# Nanobody mutations against phosphoenolpyruvate--glycerone phosphotransferase

The target is phosphoenolpyruvate--glycerone phosphotransferase.

Target sequence: MSLGIVVVSHVPEIAAGIQRLLGQVAQDVSITIAGGTDDNQVGTSLTKITQAFDANHADELLAFYDLGSAKMNLEMAIEMSDKTVHLYDTALIESAYTAASLLQAAVPLADVEAQLAPLKIK

Starting nanobody, numbered sequentially along the chain: QVQLVETGGGLVQAGGSLRLSCAASGNTLSGFIMGWFRQAPGKQRELVAAIDFFGETYYADSVKGRFTISRDNTKGSVYLQMNSLKPEDTAVYYCAAGPPLNFGRGYIYWGRGTQVTVSS

Computed backbone of the complex, before any changes:
């Protein structure tokens, strides 16, 4: 309820696939996505990221992204948002899955972040 | 807070079988890897078997073909069927659970252990 996940990818199908994977293990965690440009080409969209933040049921978000070129749009969206957003420079699939499973188990954020720290690669 | 409780340990003759059970309280541990570790006196704790949420398994070479791990995702329970037991299997067996980084690392919940003693 209080913590949600946002997944950002340059490819719409990658974002959707990760959402599907996380949904298998984190039924009570709000998971929203932004994949591709506005016209679903390879890239990112500030509009889609903002919409993913807004559509998430949680007021505090853990955000994960695939490639470093997504980070500028993410930082811009974070600046624009009323929500607290934690942006992680971690391996995308591994860290999003770890966060989802831990949030589903009601693990406190500090302990979730301890489990994410070894996954930092960016 | 998740608590793991092991049952099913005991004394058994070599060649016999035991089934260990581990129940999670308050949580189904969706997405977690669950595993069994063992520690014999004077030895380091070792991973015996692990199973992820999707049913993929790992077994230590010393137990392959003799031990079978399984889980019930709806209960958050994990089981270890131990067949053809040897005196070398004598140890305290610990149930563990953690995020899915890999089978060997990242276990954050641990049971208190159950003694398995295999007599010759």
């Amino acid at each position: 309820m209080s913590l949600g996940i946002v997944v950002v990818s340059h490819v719409p199908e990658i974002a959707a696939g990760i959402q599907r994977l996380l949904g298998q293990v984190a039924q009570d965690v709000s998971i929203t996505i932004a994949g591709g440009t506005d016209d679903n080409q390879v890239g990112t969209s500030l509009t889609k990221i903002t919409q993913a933040f807004d559509a998430n049921h949680a007021d505090e978000l853990l955000a994960f992204y695939d490639l470093g070129s997504a980070k500028m749009n993410l930082e811009m969206a974070i600046e624009m948002s009323d929500k607290t957003v934690h942006l992680y420079d971690t391996a995308l699939i591994e860290s999003a899955y770890t966060a989802a499973s831990l949030l589903q188990a009601a693990v406190p954020l500090a302990d979730v972040e301890a489990q994410l720290a070894p996954l930092k690669i960016k | 807070q998740v608590q793991l409780v092991e049952t099913g340990g005991g004394l058994v003759q070599a060649g016999g079988s035991l089934r260990l059970s581990c129940a999670a309280s308050g949580n189904t541990l969706s997405g977690f890897i669950m595993g069994w570790f063992r520690q014999a006196p004077g030895k380091q704790r070792e991973l015996v078997a692990a199973i992820d949420f999707f049913g993929e398994t790992y077994y230590a070479d010393s137990v392959k073909g003799r031990f079978t791990i399984s889980r019930d995702n709806t209960k958050g329970s994990v089981y270890l069927q131990m067949n053809s037991l040897k005196p070398e299997d004598t140890a305290v067996y610990y149930c563990a659970a953690g995020p899915p980084l890999n089978f060997g690392r990242g276990y954050i919940y641990w049971g208190r252990g159950t003694q398995v003693t295999v007599s010759s």

All structures and binding effects described here come from computation rather than measurement.

## Trial 1: Asn27 to Ile, Tyr58 to Lys

With Asn27 to Ile in CDR1 and Tyr58 to Lys in CDR2, predicted affinity is higher. Isoleucine still rests against target Ala105 but cannot make asparagine's hydrogen bond to that backbone. Position 58 has no lasting contact either way.

Binder Pro100 gains target Thr98 and Ser101, and binder Leu101 gains target Glu94, while binder Phe32 loses target Ser101 and binder Pro99 loses target Thr98. This resettling may outweigh the missing bond. Both mutations enter the parent sequence.

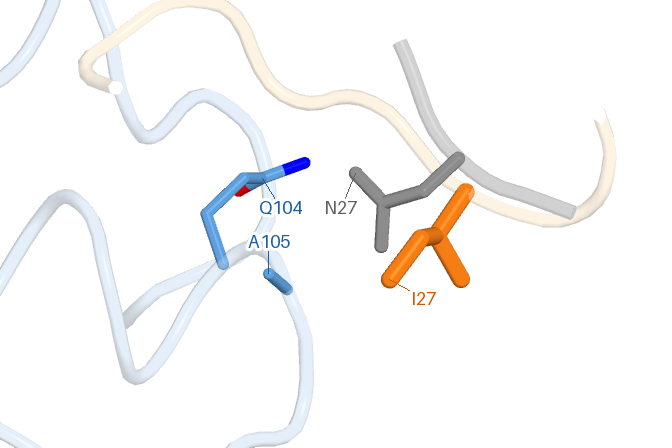
Asn27 to Ile beside target Gln104 and Ala105, with the old side chain gray, the new one orange and target residues blue. Throughout, dashed lines are the polar contacts of just the one model drawn; the text counts only contacts that most of the models share.

## Trial 2: Ile27 to Asn, Pro100 to Gly, Asn102 to Ser

Reverting Ile27 to Asn, together with Pro100 to Gly and Asn102 to Ser in CDR3, improves the modelled interface. Asn27 recovers its bond to the target's Ala105 backbone. Gly100 only grazes target Tyr97, giving up proline's broader packing, and binder Pro99 loses target Gln115. Binder position 102 makes no steady contact.

CDR1 gains further: Ser30 hydrogen-bonds to the target's Val25 backbone, Gly31's backbone bonds to target Tyr97, and Phe32 regains target Ser101. A smaller residue 100 may let CDR1 seat better. All three are carried forward.

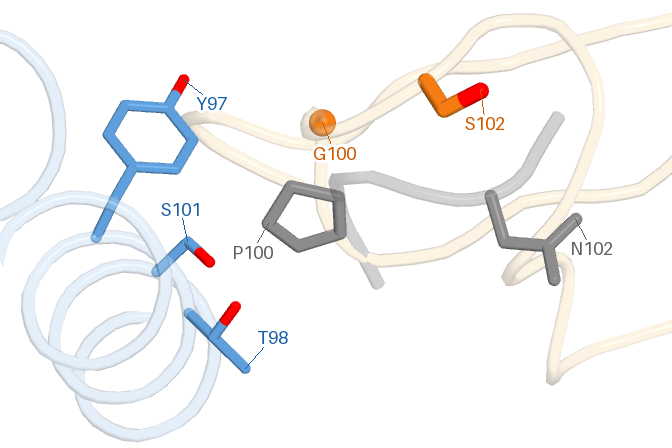
Pro100 to Gly and Asn102 to Ser, with target Tyr97, Thr98 and Ser101.

## Trial 3: Phe53 to Asn, Phe54 to Tyr, Gly100 to Pro

Phe53 to Asn and Phe54 to Tyr in CDR2, plus Gly100 to Pro, come out far behind in the prediction. No reliable binding arrangement emerges. The two phenylalanines normally cover target Val25 and Tyr97, so making both more polar plausibly weakens a hydrophobic patch. The parent sequence stands.

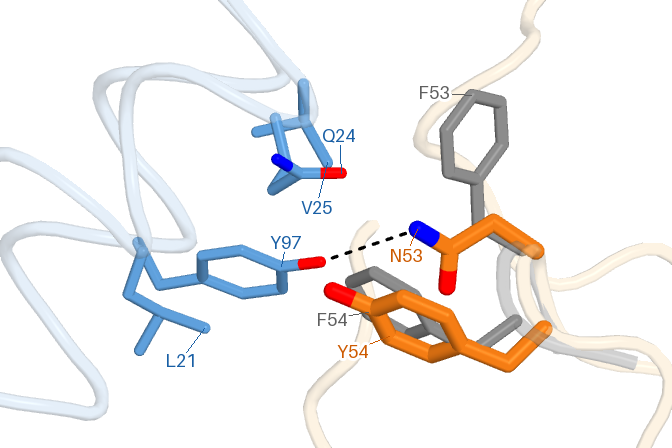
Phe53 to Asn and Phe54 to Tyr, with target Leu21, Gln24, Val25 and Tyr97.

## Trial 4: Phe53 to Leu, Ile108 to Gln

Predicted affinity is much lower for Phe53 to Leu with Ile108 to Gln in CDR3. The complex cannot be modelled with confidence. Leucine offers target Val25 less surface than a ring, and glutamine replaces the hydrocarbon lying against target Gln115 with a polar group. Either could matter, and neither is kept.

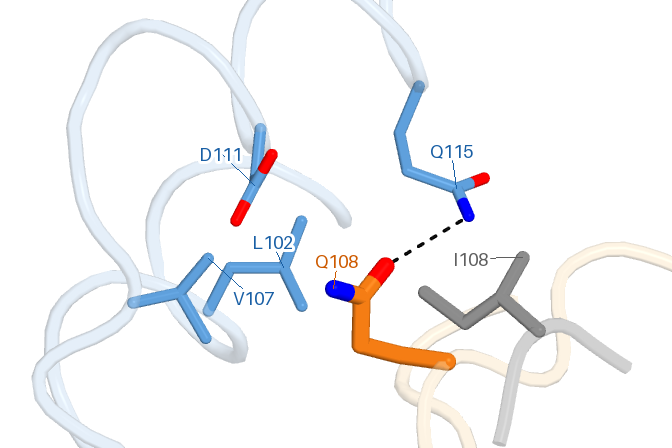
Ile108 to Gln, with target Leu102, Val107, Asp111 and Gln115.

## Trial 5: Ser30 to Asp, Gly31 to Glu, Tyr109 to Ser

Ser30 to Asp, Gly31 to Glu and Tyr109 to Ser are expected to hurt badly. The nanobody's placement becomes uncertain. Two negative charges now sit where CDR1 meets target Val25 and Tyr97, and burying them could be costly. CDR3's Tyr109 only brushes target Val107, though it might support the loop. All three are dropped.

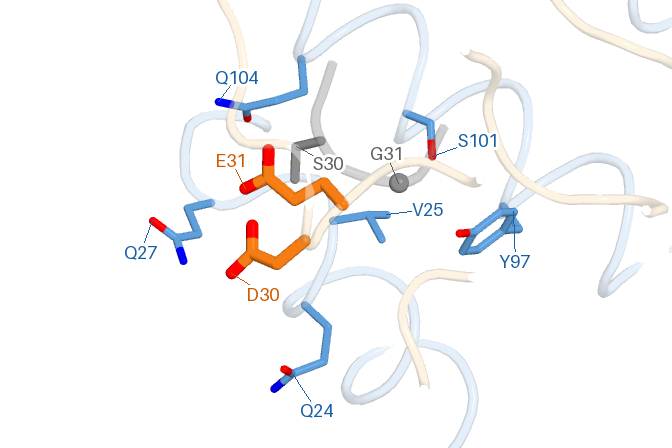
Ser30 to Asp and Gly31 to Glu, with target Gln24, Val25, Tyr97, Ser101 and Gln104.

## Trial 6: Asn27 to Gly, Ile108 to Leu

The modelled interface deteriorates sharply with Asn27 to Gly and Ile108 to Leu. Lacking a side chain, Gly27 loses both the bond and the packing at target Ala105, and binder Ser30's bond to target Val25 also goes. Leucine branches differently from isoleucine and only skims target Leu102 and Gln115. Both loops appear to loosen, and the parent sequence stays.

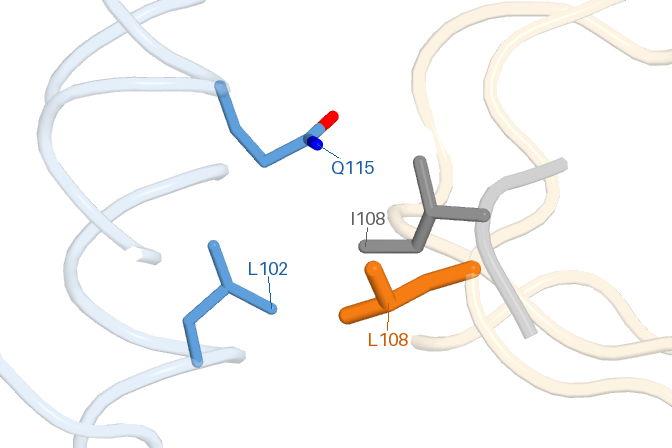
Ile108 to Leu, with target Leu102 and Gln115.

## Trial 7: Phe54 to Tyr, Gly100 to Tyr

Combining Phe54 to Tyr with Gly100 to Tyr gives much lower predicted affinity. Residue 54 shifts from target Tyr97 to Gln24, perhaps because its new hydroxyl prefers polar surroundings. Tyr100 adds bulk yet hardly meets target Tyr97, and binder Leu101 loses target Leu119. With two hydrophobic contacts gone, the pair is discarded.

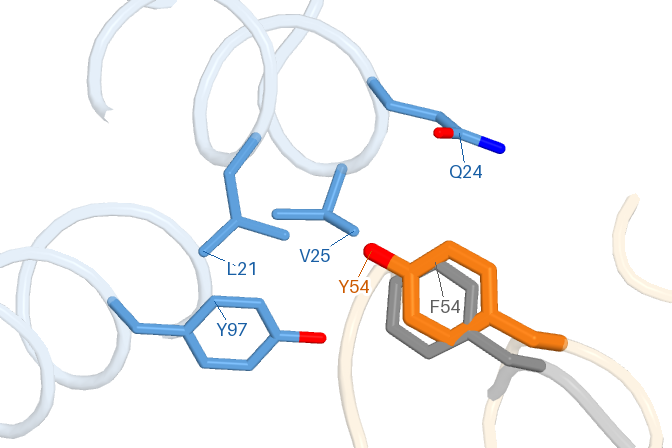
Phe54 to Tyr, with target Leu21, Gln24, Val25 and Tyr97.

## Trial 8: Ser30 to Asn, Met34 to Leu, Gly104 to Tyr

Ser30 to Asn and Met34 to Leu in CDR1, with Gly104 to Tyr in CDR3, come out ahead in the prediction. Asn30 gives up serine's hydrogen bond, but the longer side chain packs against both target Val25 and target Gln104.

Binder positions 34 and 104 have no steady target contact before or after, though they could influence loop shape. Asn30's extra reach is the visible explanation, but it is not tested alone. All three join the parent sequence.

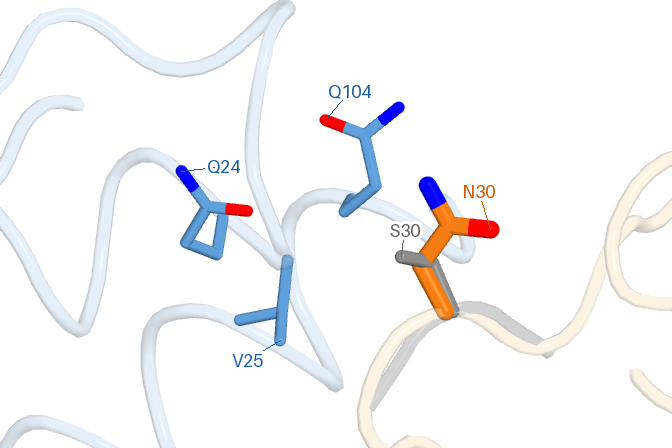
Ser30 to Asn, with target Gln24, Val25 and Gln104.

## Trial 9: Pro99 to Asp, Gly100 to His

Pro99 to Asp and Gly100 to His in CDR3 are expected to hurt considerably. Both new residues hydrogen-bond to target Thr98, and histidine also bonds to the target's Glu94 backbone while packing among Glu94, Tyr97 and Thr98.

However, position 99 loses target Leu102, binder Asn30 loses target Gln104, and binder Phe32 loses target Ser101. The new bonds may not repay the cost of stripping water from polar groups and disturbing CDR1. Neither mutation is kept.

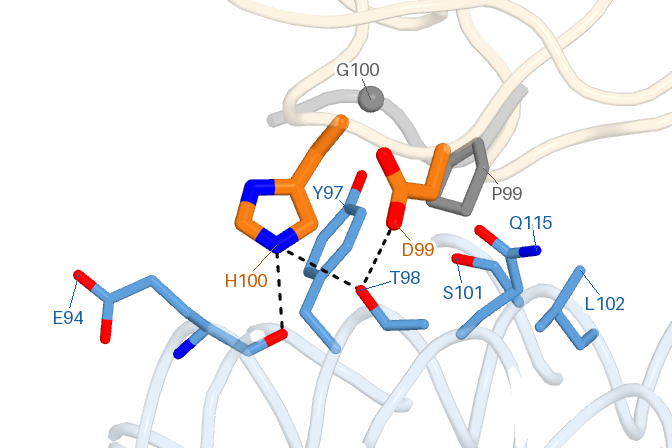
Pro99 to Asp and Gly100 to His, with target Glu94, Tyr97, Thr98, Ser101, Leu102 and Gln115.

## Trial 10: Pro99 to Gly, Leu101 to Asn

For Pro99 to Gly with Leu101 to Asn, the modelled interface deteriorates greatly. Glycine loses proline's packing on target Thr98, scarcely reaches target Leu102 and probably loosens the loop. Asn101 trades packing on target Glu94 and Leu119 for a hydrogen bond to target Thr98. Binder Phe54 gains target Leu21, but binder Asn30 loses target Gln104. Polar bonding again seems a poor substitute for packing, and the parent sequence remains.

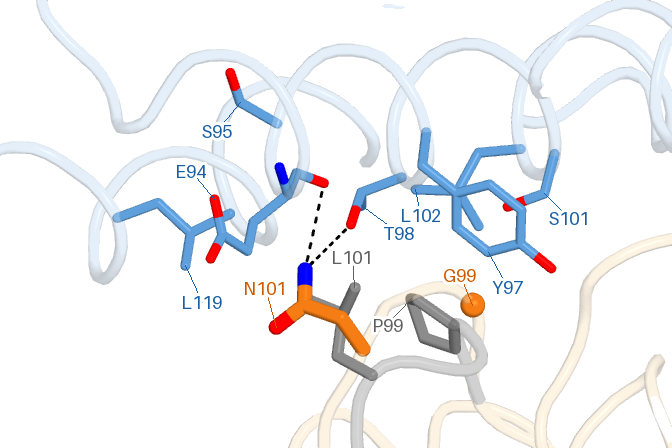
Pro99 to Gly and Leu101 to Asn, with target Glu94, Tyr97, Thr98, Leu102 and Leu119.

## Trial 11: Asn30 to Ser, Gly100 to Pro, Ser102 to Asn

Restoring three starting residues, Asn30 to Ser, Gly100 to Pro and Ser102 to Asn, lowers predicted affinity. Proline again packs on target Tyr97, Thr98 and Ser101, while binder Phe53, Phe54 and Pro99 gain target Gln24, Leu21 and Gln115, respectively. Binder residue 102 stays out of steady contact.

CDR1 loses ground: Ser30 misses target Gln104, Asn27 and Gly31 lose their hydrogen bonds, and Phe32 leaves target Ser101. This largely mirrors trial 2, suggesting competition between Pro100 and CDR1. The reversions are not adopted.

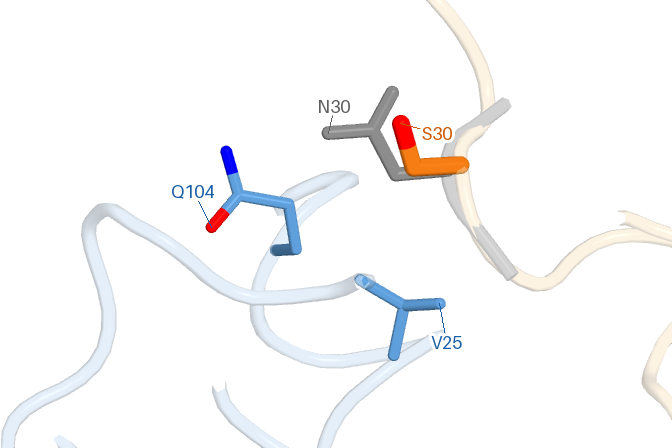
Asn30 to Ser, with target Val25 and Gln104.

## Trial 12: Asn30 to Ser, Gly98 to Ala

Asn30 to Ser with Gly98 to Ala in CDR3 comes out behind in the prediction. Serine keeps target Val25 but loses target Gln104, which fits a preference for asparagine. Binder position 98 makes no steady contact, although an added methyl could strain the loop. The parent sequence is retained.

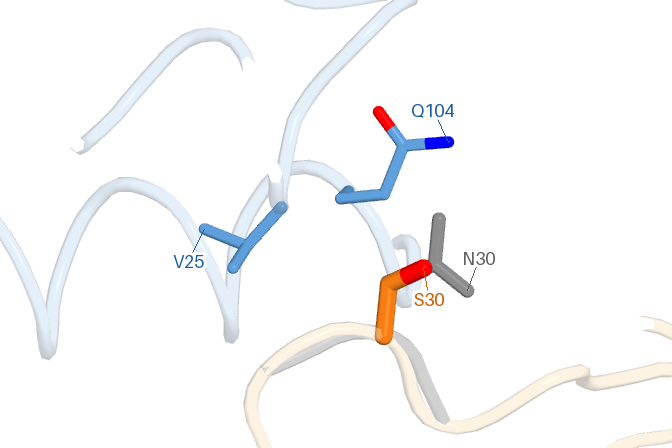
Asn30 to Ser, alongside target Val25 and Gln104.

## Trial 13: Phe32 to Val, Pro99 to Tyr

Phe32 to Val and Pro99 to Tyr are expected to hurt severely. No dependable complex is found. Valine is probably too short to span target Ser101, Leu102 and Ala105 as phenylalanine does, while tyrosine may crowd proline's spot on target Thr98 and Leu102. Both are set aside.

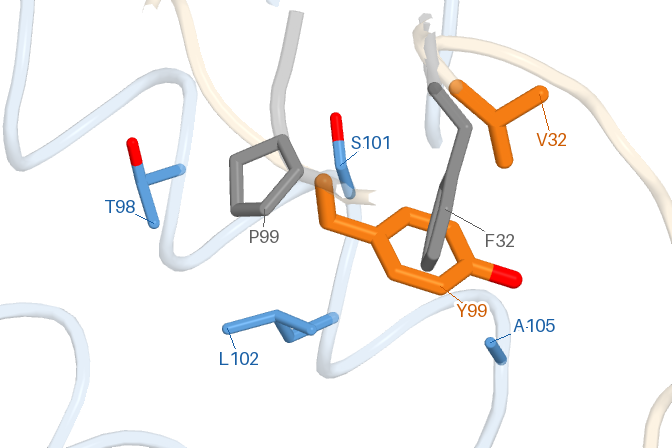
Phe32 to Val and Pro99 to Tyr, with target Thr98, Ser101, Leu102 and Ala105.

## Trial 14: Phe54 to Lys, Leu101 to Met, Tyr109 to Phe

Predicted affinity is far lower with Phe54 to Lys, Leu101 to Met and Tyr109 to Phe. Lysine leaves target Tyr97 and only grazes target Gln24. Methionine holds target Glu94 but misses Leu119, suggesting that shape matters as well as hydrophobicity. Position 109 remains marginal at target Val107, and binder Asn30 loses both its contacts. None is carried forward.

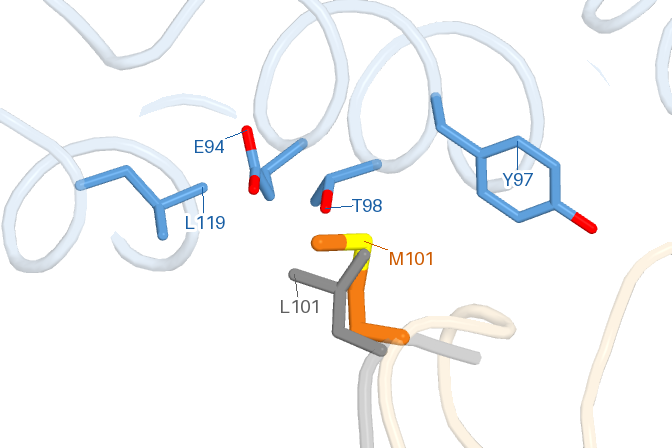
Leu101 to Met, with target Glu94, Tyr97, Thr98 and Leu119.

## Trial 15: Phe32 to Leu, Phe53 to Tyr, Tyr109 to Gln

Phe32 to Leu, Phe53 to Tyr and Tyr109 to Gln finish well behind in the prediction. Leu32 keeps target Ser101 and Ala105 but loses Leu102, which binder Ile108 picks up. Tyr53 still covers target Val25, and Gln109 still just brushes target Val107. Binder Asn27 leaves target Ala105 entirely and binder Asn30 leaves Val25, so the smaller residue 32 may unsettle CDR1. The parent sequence is unchanged.

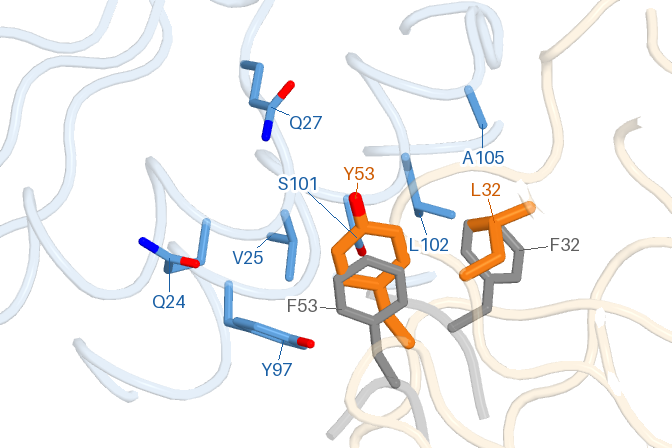
Phe32 to Leu and Phe53 to Tyr, with target Gln24, Val25, Tyr97, Ser101, Leu102 and Ala105.

## The resulting design

The best design comes from trial 8, with a confidently modelled interface and much higher predicted affinity than the start. It carries Ser30 to Asn, Met34 to Leu, Tyr58 to Lys, Pro100 to Gly, Asn102 to Ser and Gly104 to Tyr.

Final sequence: QVQLVETGGGLVQAGGSLRLSCAASGNTLNGFILGWFRQAPGKQRELVAAIDFFGETKYADSVKGRFTISRDNTKGSVYLQMNSLKPEDTAVYYCAAGPGLSFYRGYIYWGRGTQVTVSS

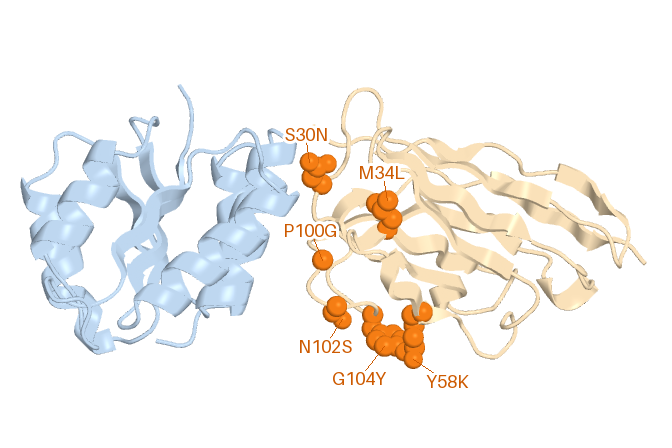
The final complex, target pale blue and binder pale orange, with side chains that differ from the start as orange spheres.

## What this target wants

Every trial combines mutations, so single-position preferences are inferences. In CDR1, the predictions favor Asn27 bonding to the target's Ala105 backbone, although isoleucine is tolerated. They also favor Asn30 reaching target Val25 and Gln104, Gly31 bonding through its backbone to target Tyr97, and a large ring at 32 across target Ser101, Leu102 and Ala105.

In CDR2, they favor phenylalanines at 53 and 54 over target Val25 and Tyr97. CDR3 does best with fitted nonpolar side chains: Pro99 on target Thr98 and Leu102, Leu101 on target Glu94 and Leu119, and Ile108 on target Gln115, with a tiny residue at binder position 100.

The predictions argue against charges at binder positions 30, 31, 54 and 99, against shrinking Phe32, and against trading hydrophobic packing for hydrogen bonds to target Thr98. Extra CDR3 contacts tend not to pay when CDR1 loses its hold.